Designing an antibody against a putative excinuclease ABC subunit

The target is a putative bacterial excinuclease ABC, C subunit, or possibly one domain of it. The site spans helices, strands and loops, mixing hydrophobic and charged side chains.

Target: MPRRCATRNDLMKPGYVYIMTNKNNTTLYVGVTSDLERRVKEHKSKKDPKSFTARYNLNKLVYHEAHQMIGDAIAREKQLKAGNRAKKMALIESINPEWQDLIIGDE

Starting antibody Fv: VH: QVQLQESGPGLVKPSQTLSLTCSFSGFSLSDDGYAVGWIRQPSGKGLEWLAHIRWNGLAYYNPSLKSRLTISKDTSKNQVSLKITSVTAADTAVYFCARIRVFANIIDSWGQGTLVTVSS VL: DIQMTQSTSSLSASVGDRVTITCRASQSVSYALNWYQQKPGKAVKLLIYWTKKLESGVPSRFSGSGSGTDYTLTISSLQQEDFATYFCQQGFRIPLTFGQGTKLEIK

Here is the predicted structure of the unmutated complex.
Amino acid sequence: MPRRCATRNDLMKPGYVYIMTNKNNTTLYVGVTSDLERRVKEHKSKKDPKSFTARYNLNKLVYHEAHQMIGDAIAREKQLKAGNRAKKMALIESINPEWQDLIIGDE
Amino acid sequence: QVQLQESGPGLVKPSQTLSLTCSFSGFSLSDDGYAVGWIRQPSGKGLEWLAHIRWNGLAYYNPSLKSRLTISKDTSKNQVSLKITSVTAADTAVYFCARIRVFANIIDSWGQGTLVTVSS
Amino acid sequence: DIQMTQSTSSLSASVGDRVTITCRASQSVSYALNWYQQKPGKAVKLLIYWTKKLESGVPSRFSGSGSGTDYTLTISSLQQEDFATYFCQQGFRIPLTFGQGTKLEIK
């Protein structure tokens, strides 16, 4: 079985929680990463074509938040995944009421 | 209408602990995606973010002051408190309480600020 | 930590001028760049968030642009009430960091 736990040092690195969706805003994906620009580019390019985001065309970034430690971001990701759709929609709409793709990295 | 107001001692002696309280209205820190935090500005100088505490209780600190800072909240009283231990003259500044939207860490509302002078 | 630099500490201008204030980050802040106005004796005011989004109640003569590491605030026709100090701030990573400010003075 491969090693599954990050070291203490890895959990002290900065992290991001983010939400991807499709064109029609019907399916939401919550993710966590240490490198938001790279990870969003990977989703949009369908780097892993069998991934949930590739299979459901979840290529629009509609929310993100920074965390000082990735361990906190992981906990937040789990909290959001456990919550209902209405909670995620309220969070998105508080900063992005038009559900626009949030441009990240160079255009 | 969102309002934040700082209260503090005005004058603190070196080596003592500086305690600040922010009282706010027009929002609740139980709402997802908000934080309340502290920014300071020494006379004629730039702005320095110190700490903030999110609705879920996660606290974040400027590493340049690391173990000297403690931020806490009392959601039922709409209050956030900051303590700075072992103060020196370098801690003399105007201290602002502010609301922060966690998205892009946007500081969307600021208090008027309170001057704290560290002097023997 | 991401260092923010406003290369001009003081700028002189006249009412009616077009003024541009620049801000550079030590690394990409991916549009998480906010602008604030500070006047003596008044609360600091958010002007622009997320590079170019205008905060409610802010006059349309204020605009923002930029990407990656380079960002600008523009005042298209300077008014008497616009003489103030302007700060940029990145919100992409914790700790939050500010430029040192640009003081806009009457010529």

Nothing here is measured; all structures and outcomes are computer predictions. Antibody residues are marked HC (heavy chain) or LC (light chain) and numbered sequentially along each chain; unmarked residues are the target's. Each mutant is made from and compared with the template, the best design so far.

Problem: Does HC asparagine 56 to serine, with LC serine 28 to tyrosine, improve predicted affinity?

Solution: No, predicted affinity drops. HC Asn56 has no stable contact, and LC Ser28 only grazes Glu37. The mutant cannot be placed reliably, and these sparse contacts do not explain why.

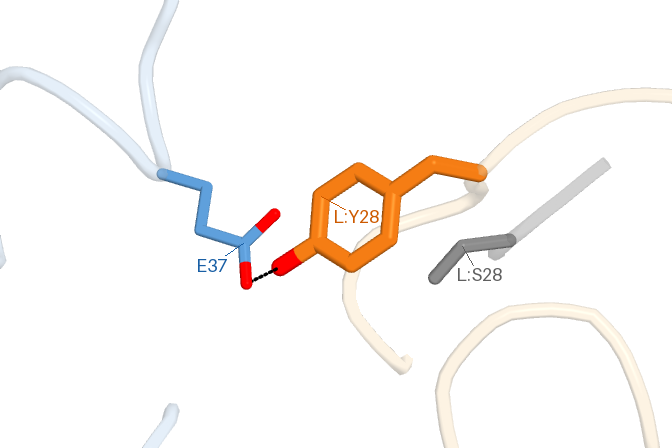
LC serine 28 to tyrosine beside Glu37, with the old side chain gray, the new one orange and the target blue. In every panel, a dashed line is a polar contact in that particular model; a bond that most other predictions lack is treated as absent in the text.

Problem: After HC leucine 58 to isoleucine and HC tyrosine 60 to phenylalanine, does modelled binding go down?

Solution: Yes, modelled binding goes down. The original side chains rest against Asp72 and Gln68, respectively, while the mutant's placement is uncertain. Either the altered branching or the missing hydroxyl could be responsible.

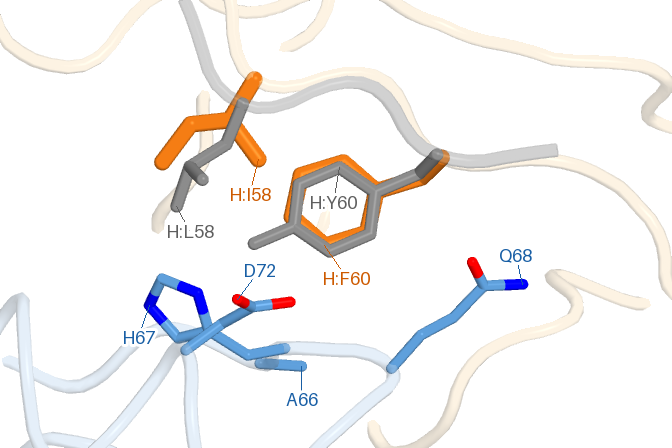
HC leucine 58 to isoleucine and HC tyrosine 60 to phenylalanine, near His67, Gln68 and Asp72.

Problem: Comment on whether HC phenylalanine 103 to tyrosine, with LC phenylalanine 92 to serine, favours or disfavours predicted binding.

Solution: The pair disfavours predicted binding. HC Phe103 nestles among Tyr63, His64, Ile95 and Leu102, while LC Phe92 lies against Tyr16 and hydrogen-bonds to it through its own backbone. No dependable complex emerges, perhaps because a hydroxyl is buried or a ring is lost.

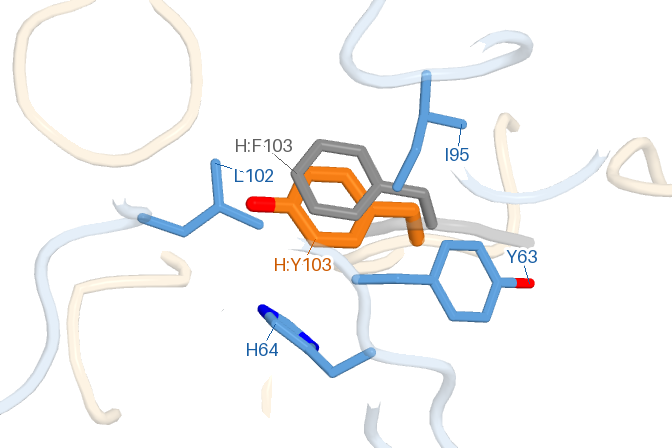
HC phenylalanine 103 to tyrosine, among Tyr63, His64, Ile95 and Leu102.

Problem: Is HC aspartate 32 to alanine expected to make a better or a worse binder?

Solution: A worse binder is expected. HC Asp32 forms salt bridges with Arg76 and Lys87. The mutant has no clear placement, plausibly because alanine cannot pair with these positive charges.

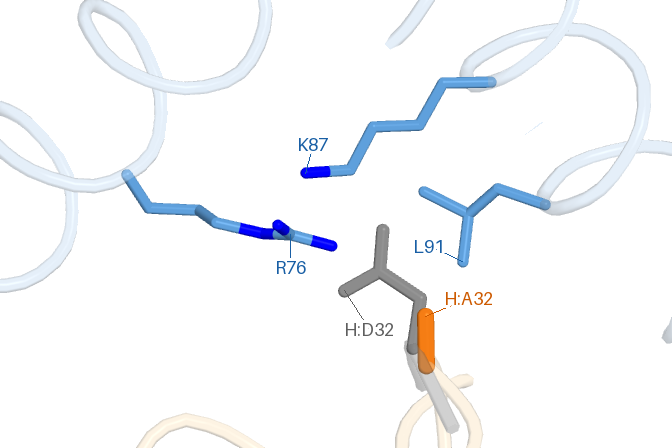
HC aspartate 32 to alanine, overlaid on the template's pose near Arg76 and Lys87.

Problem: Does HC asparagine 105 to lysine improve computed binding?

Solution: No, computed binding worsens. HC Asn105 merely brushes Ala66, and the lysine's contacts are uncertain. A longer, charged side chain may fit poorly, but the contacts do not settle it.

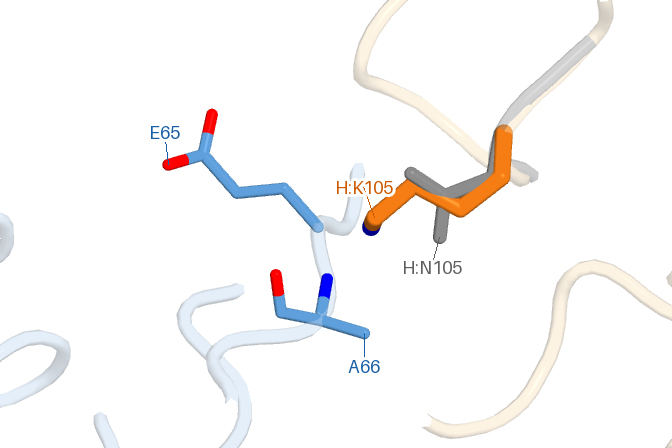
HC asparagine 105 to lysine, overlaid on the template's pose near Glu65 and Ala66.

Problem: Can you tell whether HC phenylalanine 103 to asparagine improves predicted affinity?

Solution: Yes, predicted affinity improves, and this mutant becomes the template. Asparagine keeps the Tyr63 contact and trades His64, Ile95 and Leu102 for packing against Leu91 and a hydrogen bond to Ser94. Elsewhere, LC Phe92 reaches Leu36 and HC Val102 loosens from Glu65. A compact amide seems to suit this partly polar spot.

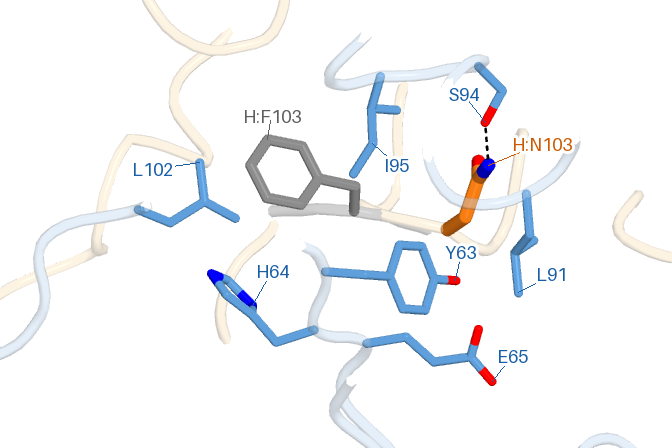
HC phenylalanine 103 to asparagine, near Tyr63, Leu91, Ser94 and Ile95.

Problem: After HC leucine 58 to proline and LC tyrosine 31 to arginine, does modelled binding go down?

Solution: No, modelled binding goes up, and both replacements are kept. HC Pro58 meets Asp72 as leucine does. LC Arg31 retains the Ile103 contact and adds a hydrogen bond to the Gly105 backbone. HC Asp32 now touches Leu91, and HC Arg54 exchanges its bond to the Ala66 backbone for a salt bridge with Glu65, though it nears the like-charged Arg76. Neither replacement can be credited alone.

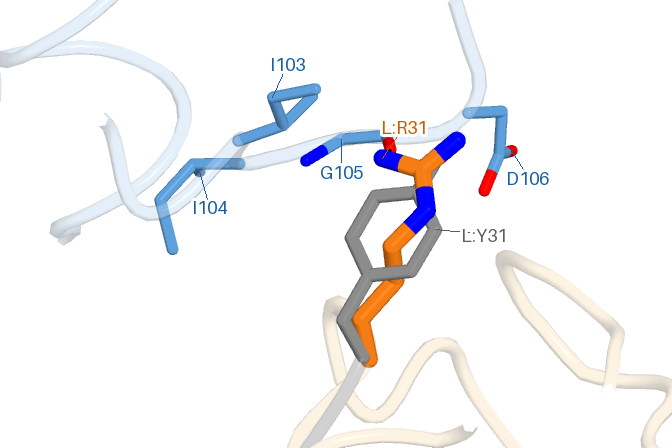
LC tyrosine 31 to arginine near Ile103 and Gly105, with the earlier binder overlaid on the mutant's pose.

Problem: Comment on whether LC arginine 31 to tyrosine, with LC arginine 93 to leucine, favours or disfavours predicted binding.

Solution: The pair strongly disfavours predicted binding. LC Arg31 engages Ile103 and Gly105, whereas LC Arg93 only skims Pro14 and Tyr16. The mutant lacks a trustworthy pose; removing either positive charge might contribute.

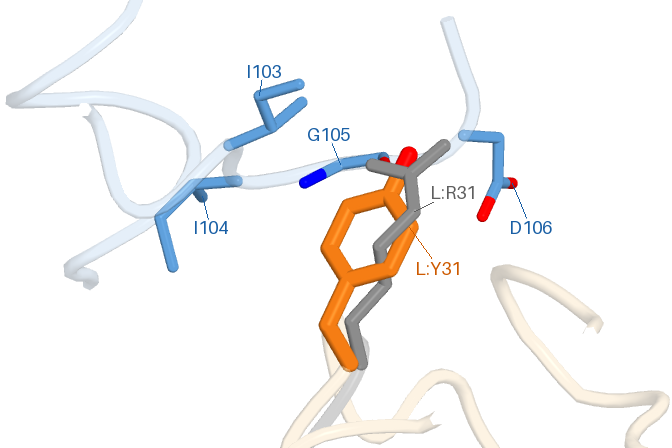
LC arginine 31 to tyrosine, overlaid on the template's pose near Ile103 and Gly105.

Problem: Are HC arginine 101 to histidine and HC valine 102 to serine together expected to make a better or a worse binder?

Solution: A far better binder is expected, and both join the template. HC His101 preserves packing against Ile95 and adds a hydrogen bond to Ser94. HC Ser102 settles against Glu65, which valine hardly reaches. LC Trp50 shifts from His64 to Ile95 and Asn96, while LC Lys53 loses its bond to Gln100. The smaller pair may let the loop seat more closely.

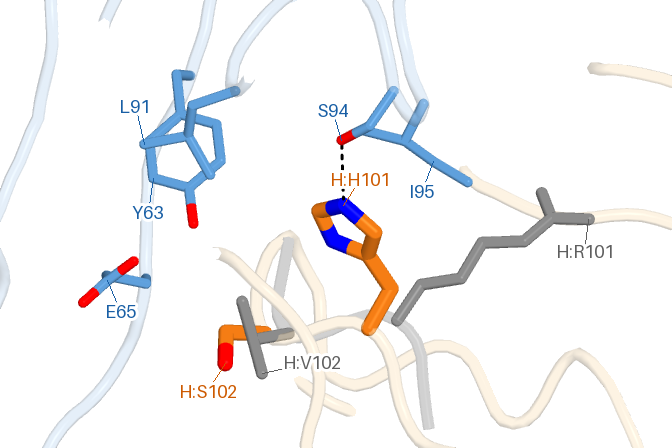
HC arginine 101 to histidine and HC valine 102 to serine, near Glu65, Ser94 and Ile95.

Problem: Does LC serine 30 to arginine, with LC alanine 32 to leucine, improve computed binding?

Solution: No, the computed effect is roughly neutral, so the template stands. LC Arg30 turns a hydrogen bond with Glu37 into a salt bridge and reaches Ile104 and Gly105. LC Leu32 presses on His64 and Ile104, where alanine just grazes His64. Hydrogen bonds to His64 and Asp106 appear elsewhere, but LC Lys53 loses its salt bridge with Glu98, possibly offsetting the gains.

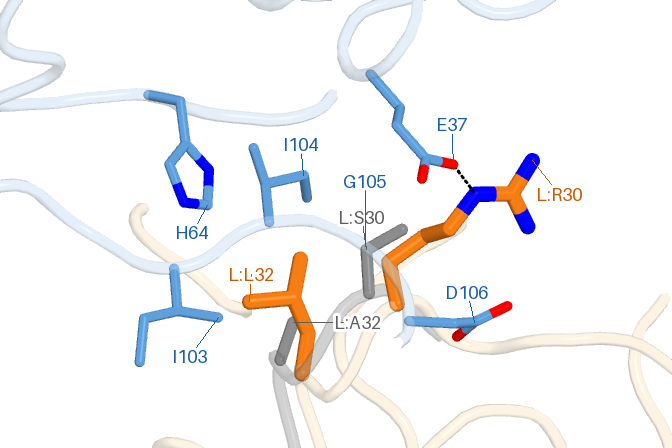
LC serine 30 to arginine and LC alanine 32 to leucine, near Glu37, His64 and Ile104.

Problem: Can you tell whether LC phenylalanine 92 to leucine improves predicted affinity?

Solution: No, predicted affinity drops sharply. The backbone still bonds to Tyr16, but the packing there disappears, as does that of HC Asp32 against Leu91 and LC Ser30 against Glu37. Tyr16 apparently prefers a flat aromatic partner to a merely hydrophobic one.

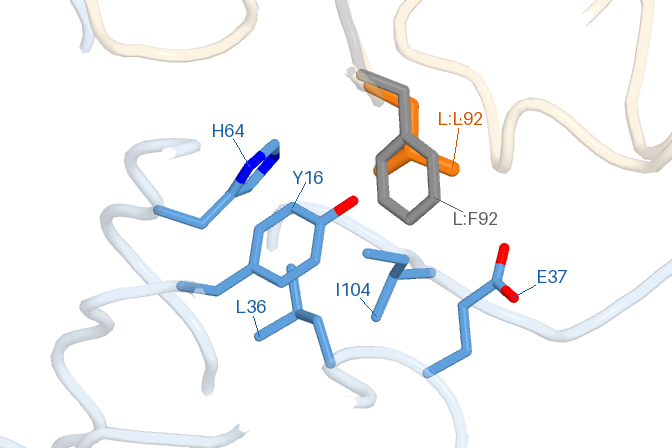
LC phenylalanine 92 to leucine, near Tyr16, Leu36 and His64.

Problem: After HC asparagine 56 to glutamine and LC phenylalanine 92 to proline, does modelled binding go down?

Solution: Yes, modelled binding falls steeply. HC Gln56 bonds to Gln79 through its side chain, where asparagine uses its backbone. LC Pro92, lacking both an aromatic ring and a backbone NH, loses the packing and hydrogen bond with Tyr16. That is the likelier cause, though the two replacements are not separated.

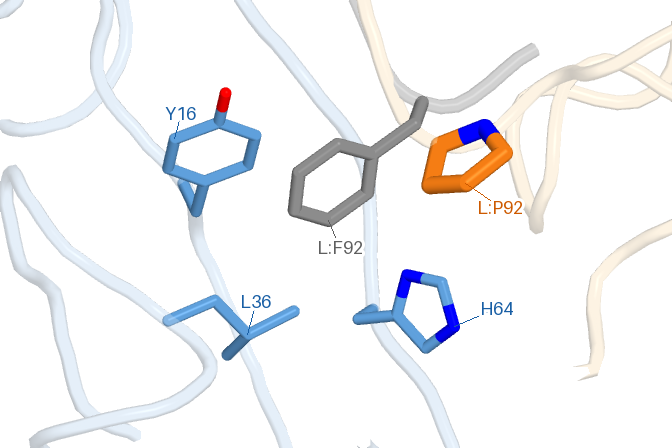
LC phenylalanine 92 to proline, near Tyr16, Leu36 and His64.

Problem: Is HC aspartate 32 to glycine expected to make a better or a worse binder?

Solution: A far worse binder is expected. The salt bridge with Arg76 vanishes and contact with Leu91 fades, although HC His101 gains packing against Ser94. As with alanine, the missing negative charge probably matters, and glycine may also loosen the loop.

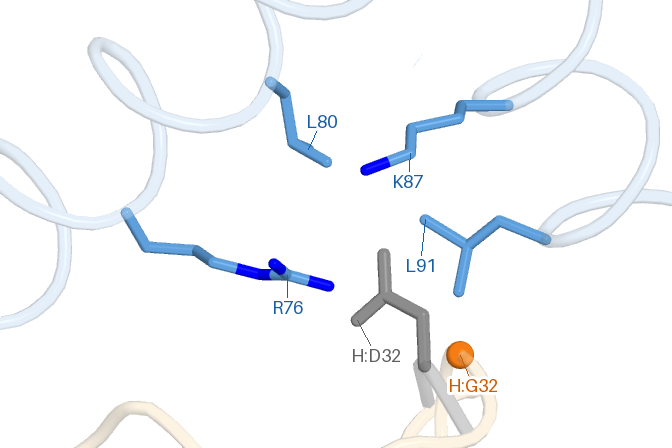
HC aspartate 32 to glycine, near Arg76, Lys87 and Leu91.

Problem: Comment on whether HC arginine 54 to glutamine favours or disfavours computed binding.

Solution: It disfavours computed binding. Glutamine avoids repulsion from Arg76 but gives up the Glu65 salt bridge, only brushing Ala66 and His67. The bridge seems to outweigh both that relief and new light-chain contacts with Ile103 and Gln100.

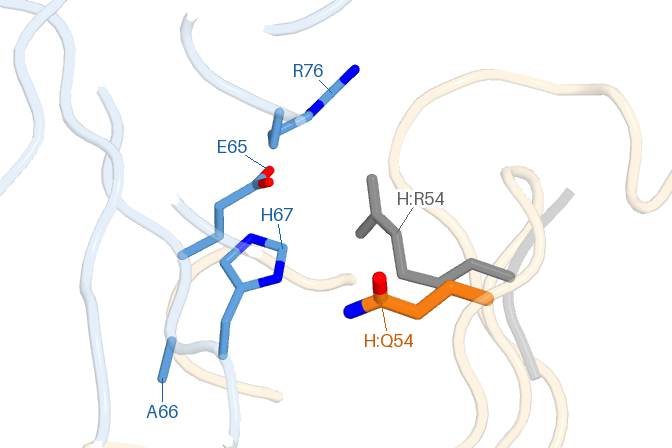
HC arginine 54 to glutamine, near Glu65, His67 and Arg76.

Problem: Does HC arginine 54 to tryptophan improve modelled binding?

Solution: No, modelled binding becomes much worse. Tryptophan cannot form the Glu65 salt bridge either. Its bulk may add to the cost, though no reliable pose is available to show this.

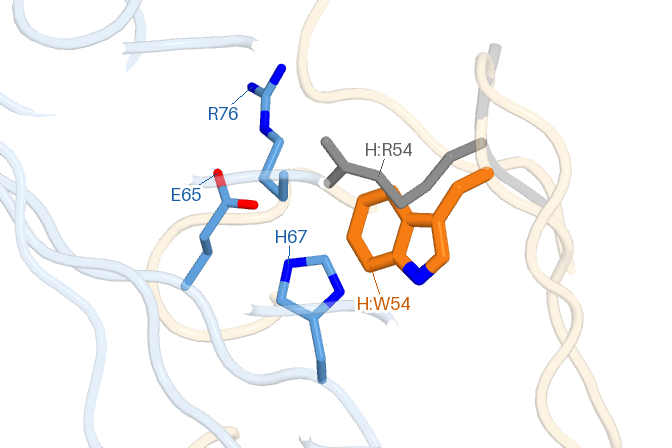
HC arginine 54 to tryptophan, near Glu65, His67 and Arg76.

Problem: Can you tell whether LC arginine 31 to leucine improves predicted affinity?

Solution: No, predicted affinity drops greatly. In this template LC Arg31 forms a salt bridge with Glu107; leucine leans on Ile103 instead. Contacts with His64 and Gln100 return, but HC Tyr60 loses its bond to Asp72 and LC Trp50 leaves Asn96. The target's acidic tail appears to favour a positive partner.

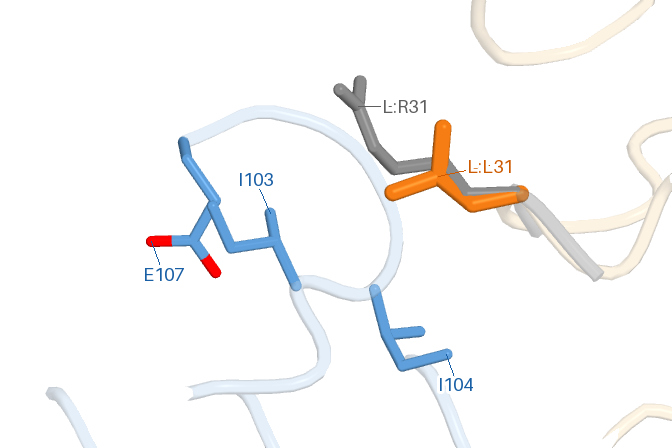
LC arginine 31 to leucine, near Ile103, Ile104 and Glu107.

The best design carries HC Pro58, HC His101, HC Ser102, HC Asn103 and LC Arg31. It is predicted to bind far better than the start, with a confidently modelled interface.

Final design: VH: QVQLQESGPGLVKPSQTLSLTCSFSGFSLSDDGYAVGWIRQPSGKGLEWLAHIRWNGPAYYNPSLKSRLTISKDTSKNQVSLKITSVTAADTAVYFCARIHSNANIIDSWGQGTLVTVSS VL: DIQMTQSTSSLSASVGDRVTITCRASQSVSRALNWYQQKPGKAVKLLIYWTKKLESGVPSRFSGSGSGTDYTLTISSLQQEDFATYFCQQGFRIPLTFGQGTKLEIK

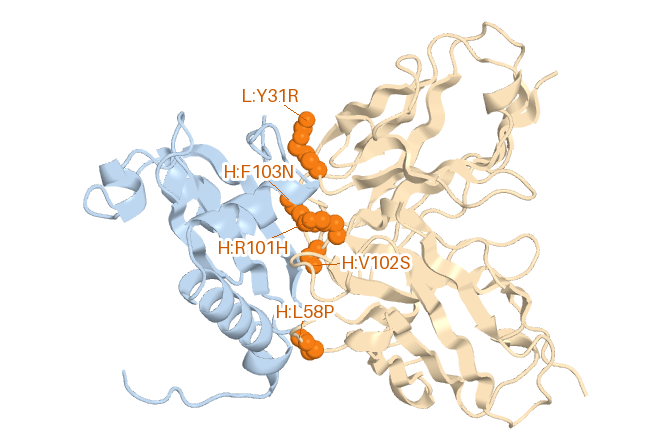
The final complex, with the target pale blue, the binder pale orange and side chains that differ from the start as orange spheres.

The predictions favour matched charges: HC Asp32 opposite Arg76, HC Arg54 opposite Glu65 and LC Arg31 opposite Glu107. They also favour an aromatic LC Phe92 against Tyr16, and compact polar side chains at HC 101 to 103, facing Tyr63, Glu65, Ser94 and Ile95. HC Tyr60 and LC Trp50 supply broad contacts around Asp72 and Ile95, respectively, though neither is tested alone. The predictions argue against neutralising those three charges, removing the ring beside Tyr16, or assuming that more contacts make a better design.